The target is an Rrf2 family protein from Burkholderiales.

Target sequence: MRLTDFTDYAFRVILYLSVHDDGLSTIQQISDAYQVSKNHLMKIVQLLGERGWVDTVRGRNGGLRLAPHARTLTVGTDCARH

Starting antibody Fv, numbered sequentially along each chain: VH: QVQLVQSGAEVKKPGSSVKVSCKASGGTFNIKAVSWVRQAPGQGLEWMGGIILRPGFANYAQKFQGRVTITADESTSTAYMELSSLRSEDTAVYYCARLEYVKSKKTSRPLFVMTIWGQGTTVTVSS VL: QSALTQPASVSASPGQSITISCTGTSSDTGKGIEFSWYQQHPGKAPKLLIFDNSKRPSGVSHRFSGSKSGNTASLTISGLQAEDEADYYCSSGFPSKLYVFGTGTKVTVL

Backbone model:
């Protein structure tokens, strides 16, 4: 997978979650919205979770949201660590 | 009410870099994302990339990948675009714009529109 | 080749109506593609005229209307006035690209 493909999907995931911030979103919802593979999105969401940008909530009513700490991080610290 | 004010015109030599600033000012506003668009003389509009201010995540058009860096400083409400390895064909007006996400009632897909534009920054690359 | 093709120029006399087309390829514009339109006067930044195919932002004249049929979007300017002389760009996002502008159309008021 090219670096541009990862960054493009990561941008879409983050942007989707920033607008749907009144609850949790599922990978299926994001897959349907952008018409991209769930398997690909699962990998992207895992990496975003490891970087502390996305929270995942497991279970029947689980899903995704922007991590609370992503809203308080400084640009210089996080943007520099592509 | 809300304005995007860009830094002034620049004259650059080939091989150098330019960094253009875009400051949001006025009123209460919720700018969450900024796009950068350029326009060479006599040419059309060309999307370069954008940034989501929190957490400062940037994405770039493939043509500019590797040469462009888009950053933001949320504390000053300022976005930046830096273009490196300048060539004469990079001579253009560079615009920033507020990238606004809206939901479509017909689909769940985000709609992205550029609602507020900066005044433009002319960058001239010449020997 | 650009994903969104527009005629290079369109001209008409004051008071007439014009329509500007914006056509994507069927593979790129599939169902669910939403179009926007921007107006740009010489030396000025672009201005949003139409989004979501047909919606006007507050402050945009009702003389501007948008529509979509298949993979073609249309901008109609009714009651053409001298101040409508400008460049017009359609735009859309695609599954493989976040944002693309059309090739642009120069409108001349005769």

All structures here, and every gain, loss or lack of change, are estimated by computation rather than measured.

The first trial makes H:S108L in CDR-H3 (H: and L: mark the binder's heavy and light chains; target residues have no prefix), and the predicted effect is neutral. The serine only grazes Y16, H20, Q29 and A33. The leucine hydrogen-bonds to H20 through its backbone, but its larger, nonpolar side chain finds no firm packing. The starting design remains the incumbent, the best so far.

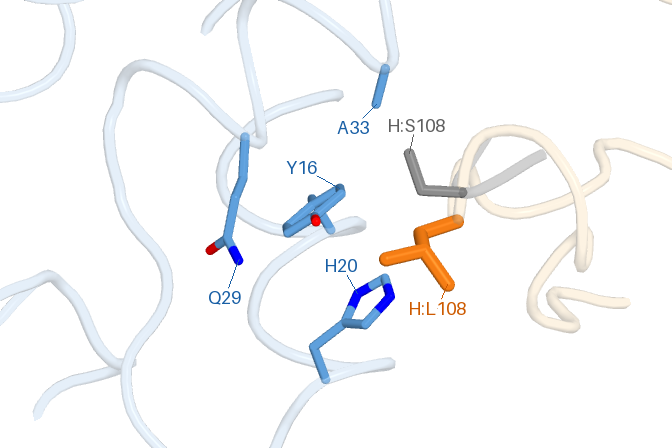
H:S108L beside Y16, H20, Q29 and A33, with the old side chain gray, the new one orange and target residues blue. Dashes in these pictures mark polar contacts in a single prediction; only those that persist from model to model count as bonds in the text.

Next, H:P55L, H:G56R and H:F57S in CDR-H2 join H:P110V in CDR-H3, for a neutral predicted effect. H:F57 lies against T7, A10, F11, I14 and W53, whereas serine keeps only F11. H:L55 trades A70 for L15 and V75, H:V110 meets L15 and V19, and H:R56 merely brushes the target. The pose shifts, and the new nonpolar contacts may offset the lost ring. The incumbent stays.

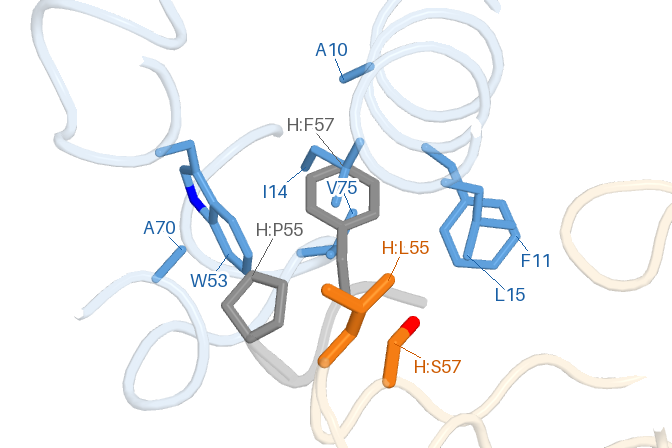
H:P55L and H:F57S with target residues including F11, I14, L15 and W53.

For L:K97A in CDR-L3, the predicted effect is positive. The lysine sits at the fringe of R12, and the alanine only skims D8 and R12, so added contact hardly explains the gain. Removing a positive charge near an arginine may relieve repulsion. This design becomes the incumbent.

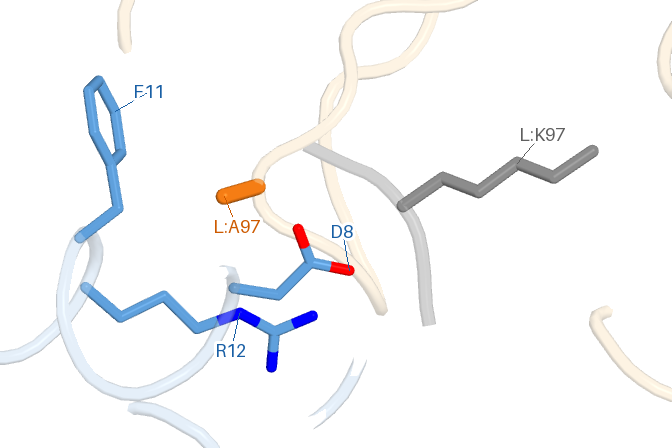
L:K97A near D8, F11 and R12, with the old binder laid onto the new pose.

H:Y101I in CDR-H3 has a negative predicted effect. Tyrosine rests on V19, while isoleucine reaches both L15 and V19 in a shifted pose. Nonpolar chemistry should suit these helical residues, so the trouble may be shape: isoleucine branches right beside the backbone and could constrain the loop. The substitution is dropped.

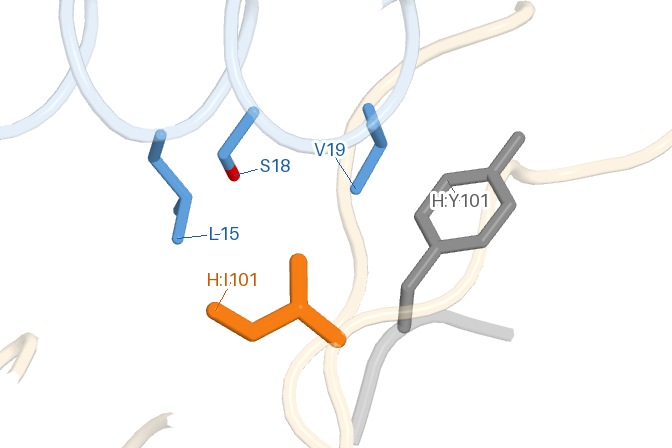
H:Y101I alongside L15, S18 and V19.

With H:S108W, the predicted effect is neutral. Even tryptophan stays as loosely associated with Y16, H20 and A33 as serine, suggesting an exposed position. Elsewhere, H:L99 gains F11 and H:F112 gains R12 and Y34, while H:P110 loses V19. The incumbent is unchanged.

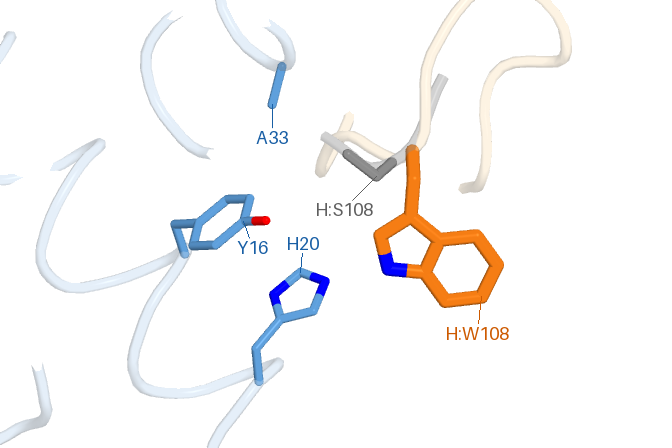
H:S108W with Y16, H20 and A33.

L:L98F in CDR-L3 also comes out neutral in the predictions. The leucine just brushes D8, whereas phenylalanine settles against F11, R12 and L15. The contacts do not explain why this extra packing brings no benefit, and leucine is retained.

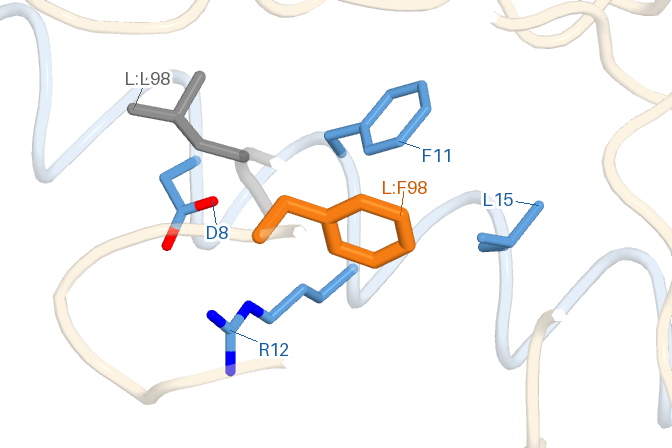
L:L98F next to D8, F11, R12 and L15.

The predicted effect of H:G56Y in CDR-H2 is negative. Neither residue makes more than glancing contact around W53. Although H:K103 gains V19, H:I52 loses I14 and H:P55 loses A70. Glycine permits backbone angles that other residues resist, so it may help this loop place its neighbors. The incumbent keeps it.

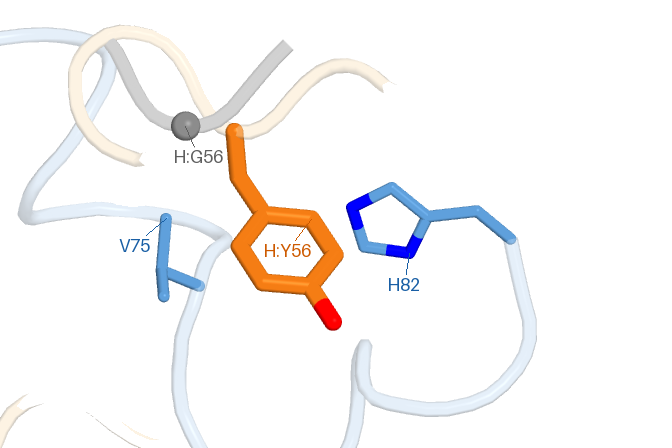
H:G56Y shown with V75 and H82.

H:Y101L gives a positive predicted effect. Leucine keeps the tyrosine's contact with V19, and the backbone of H:S108 gains a hydrogen bond to H20. Leucine and isoleucine are equal in size, so their opposite outcomes point to geometry: branching farther from the backbone may let the loop sit more comfortably against the helix. H:L101 is carried forward alongside L:A97.

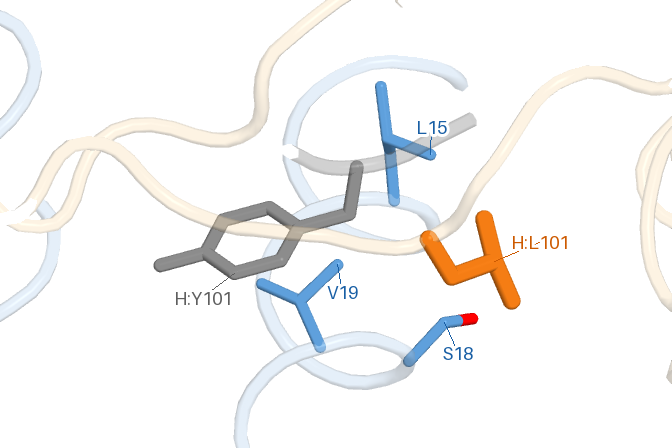
H:Y101L alongside L15, S18 and V19.

The next trial combines H:P110L and H:F112M in CDR-H3, L:G30R in CDR-L1 and L:F94L in CDR-L3, and its predicted effect is positive. H:L110 gives up the proline's contacts with L15 and V19, keeps Y16 and Y34, and adds A33, including a backbone-to-backbone hydrogen bond. Unlike proline, leucine has a backbone NH to donate, which may enable that bond. H:M112 keeps L15 but loses F11. L:L94 preserves a backbone hydrogen bond to R12, and neither L:G30 nor L:R30 steadily touches the target.

As the pose shifts, H:K32 forms a salt bridge with D21 and H:N59 hydrogen-bonds to T7, while other CDR-H3 contacts with V19 and H20 disappear. No single substitution can take the credit, and all four enter the incumbent.

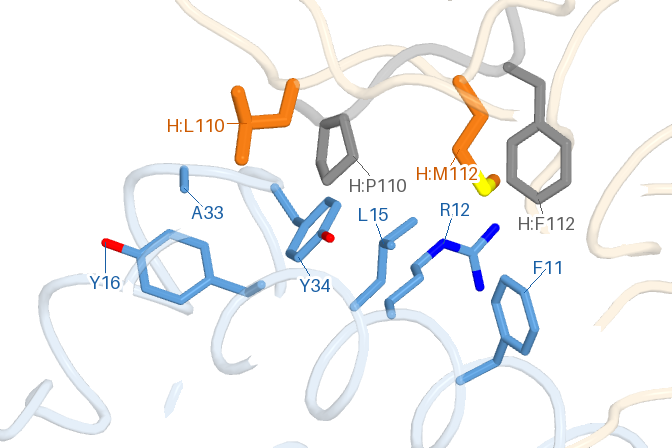
H:P110L and H:F112M with F11, L15, Y16, A33 and Y34, the old binder laid onto the new pose.

Together, H:A33F in CDR-H1, H:P55V, H:G56V and L:L98I have a strongly negative predicted effect. H:F33 reaches L15, S18 and V19, and H:V56 meets T74. However, H:V55 lacks the proline's contacts with I14 and L66, and L:I98 lacks the leucine's backbone hydrogen bond to D8. The shifted pose also breaks the H:K32 salt bridge and H:N59's bond to the T7 backbone. Added bulk may displace the binder, though the cause is not isolated. None is kept.

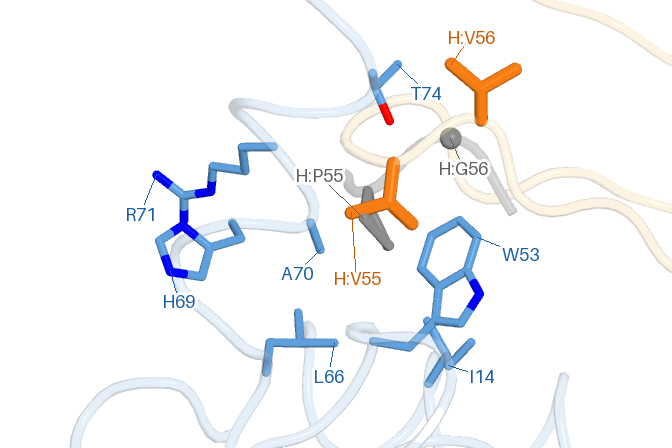
H:P55V and H:G56V with target residues including I14, W53, L66, A70 and T74.

For H:G56W and H:N59Q in CDR-H2 with H:T107L and H:M112I in CDR-H3, the predicted effect is again strongly negative. Glutamine still touches T7 and F11 but loses asparagine's hydrogen bonds to T7 and D8, perhaps because its extra carbon misplaces the amide. H:L107 loses the backbone bond to Q35, and the H:K32 salt bridge goes too. H:W56 gains T74 and V75, and H:I112 retains L15. The added packing apparently cannot replace the polar contacts, and the set is discarded.

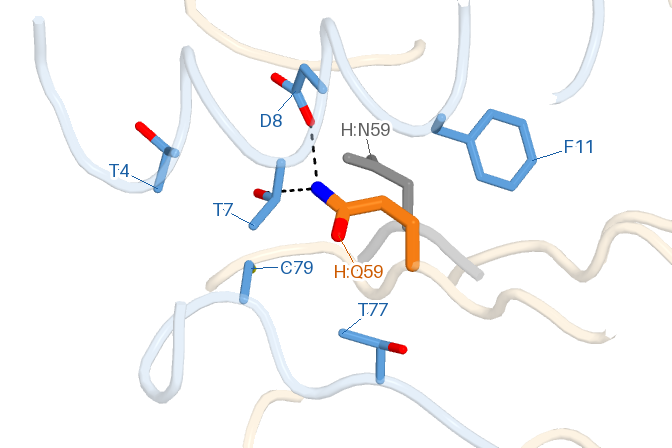
H:N59Q with target residues including T7, D8 and F11.

H:P55A alone is predicted to be neutral. Proline nestles against I14, W53 and L66, whereas alanine hardly reaches the surface, and the H:K32 salt bridge with D21 is lost. This suggests that neither the proline's packing nor that bridge is essential. The incumbent keeps proline.

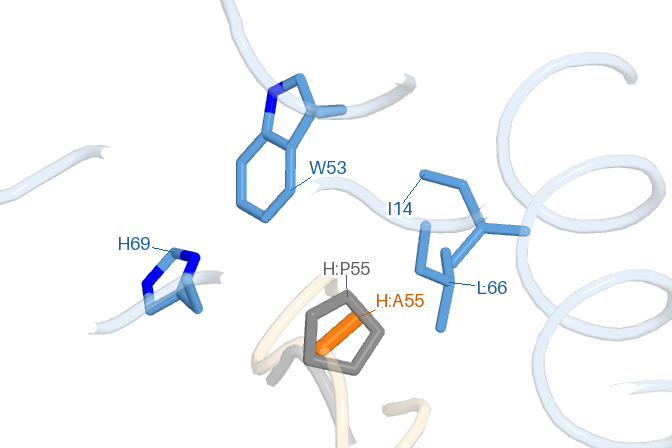
H:P55A beside I14, W53, L66 and H69.

H:F57I produces a large negative predicted effect. Isoleucine touches the same residues as phenylalanine: A10, F11, I14 and W53. Yet the pose moves, H:P55 leaves L66, and H:N59 loses hydrogen bonds to T7 and D8. The flat ring may fill this hydrophobic patch in a way that also aligns its neighbors. Phenylalanine stays.

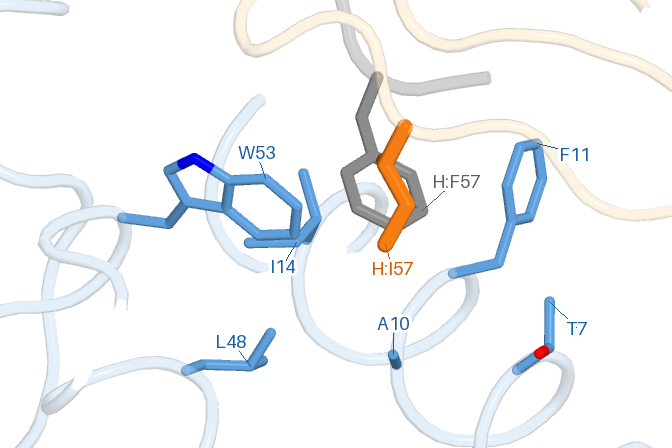
H:F57I among T7, A10, F11, I14, L48 and W53.

Combining H:L99I, H:L101S and H:L110D in CDR-H3 with L:L94V is negative in predicted effect. H:I99 still meets F11, but the small, polar H:S101 loses L15. H:D110 keeps the backbone bond with A33 while losing Y16, and L:V94 no longer bonds to R12. H:R109 also approaches the like-charged R12. Poorer hydrophobic coverage and repulsion could both contribute, and the incumbent stands.

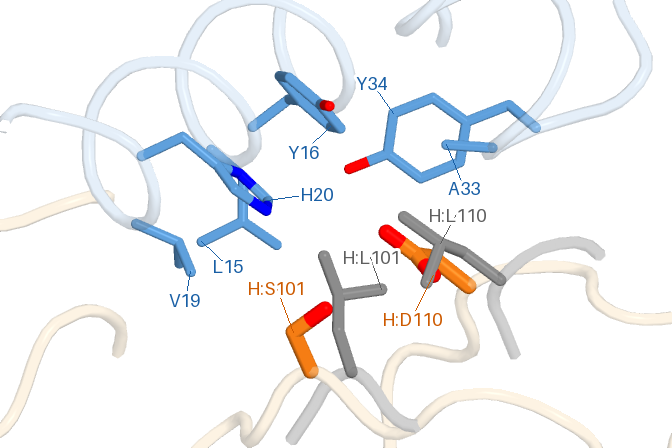
H:L110D and H:L101S with L15, Y16, V19, H20, A33 and Y34.

The predicted effect of L:S96F in CDR-L3 is strongly negative. Serine only skims D8, while phenylalanine presses against F11. The pose shifts, and H:N59 loses its hydrogen bonds to T7 and D8. The new ring may act as a wedge at a spot that the binder already covers, and it is not kept.

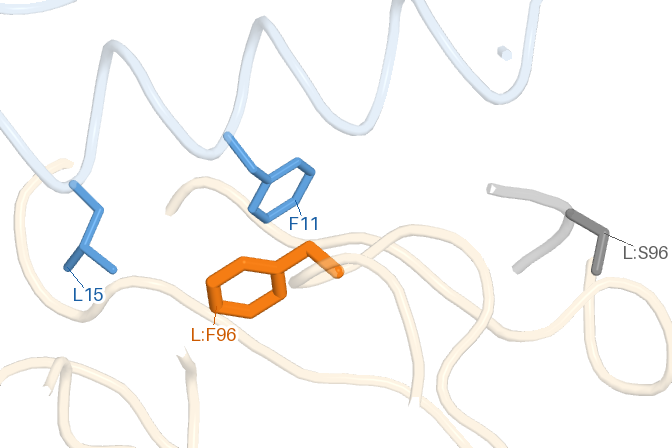
L:S96F near F11 and L15, with the old binder laid onto the new pose.

H:I52L and H:F57V in CDR-H2, with H:L101M and H:R109I in CDR-H3, have a strongly negative predicted effect. In the incumbent, the first three positions cover the patch around F11, I14 and L15, while H:R109 lies along Y34 and hydrogen-bonds to Q35. The variant cannot be placed reliably on the target, so there are no new contacts to interpret. The earlier H:F57I result makes loss of the ring a plausible contributor.

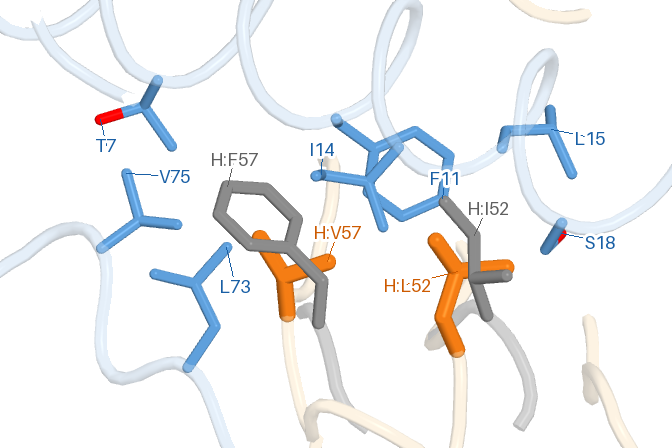
H:F57V and H:I52L with target residues including F11, I14 and L15.

The best design overall carries H:Y101L, H:P110L, H:F112M, L:G30R, L:F94L and L:K97A. Their predicted effect relative to the start is strongly positive, and the interface is modelled with confidence.

Final sequence: VH: QVQLVQSGAEVKKPGSSVKVSCKASGGTFNIKAVSWVRQAPGQGLEWMGGIILRPGFANYAQKFQGRVTITADESTSTAYMELSSLRSEDTAVYYCARLELVKSKKTSRLLMVMTIWGQGTTVTVSS VL: QSALTQPASVSASPGQSITISCTGTSSDTRKGIEFSWYQQHPGKAPKLLIFDNSKRPSGVSHRFSGSKSGNTASLTISGLQAEDEADYYCSSGLPSALYVFGTGTKVTVL

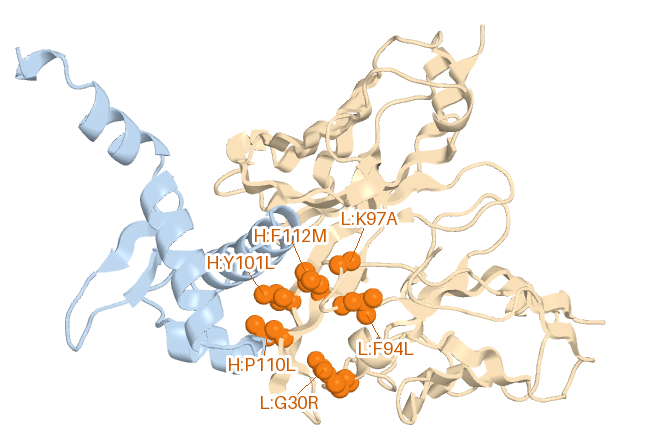
The whole final complex, with the target pale blue, the binder pale orange and side chains that differ from the start as orange spheres.

The predictions favor a binder that covers the target's helical face at F11, I14 and L15, plus nearby W53, with well-fitted nonpolar side chains. Single substitutions support an aromatic ring at H:F57 and leucine, over tyrosine or isoleucine, at H:L101. H:I52, H:L99, H:M112 and L:L98 complete this cover, and H:L110 extends it to Y16, A33 and Y34, although its support comes only from combined trials.

Around that core, the predictions favor the short amide of H:N59 at T7 and D8, light-chain backbone bonds to D8 and R12, and a small, uncharged L:A97 near R12. They disfavor bulky replacements for H:G56 and L:S96, and are largely indifferent to the single substitutions tried at H:P55 and H:S108. Extra hydrophobic contact is not enough to improve a prediction, especially when it comes at the cost of the hydrogen bonds to T7 and D8.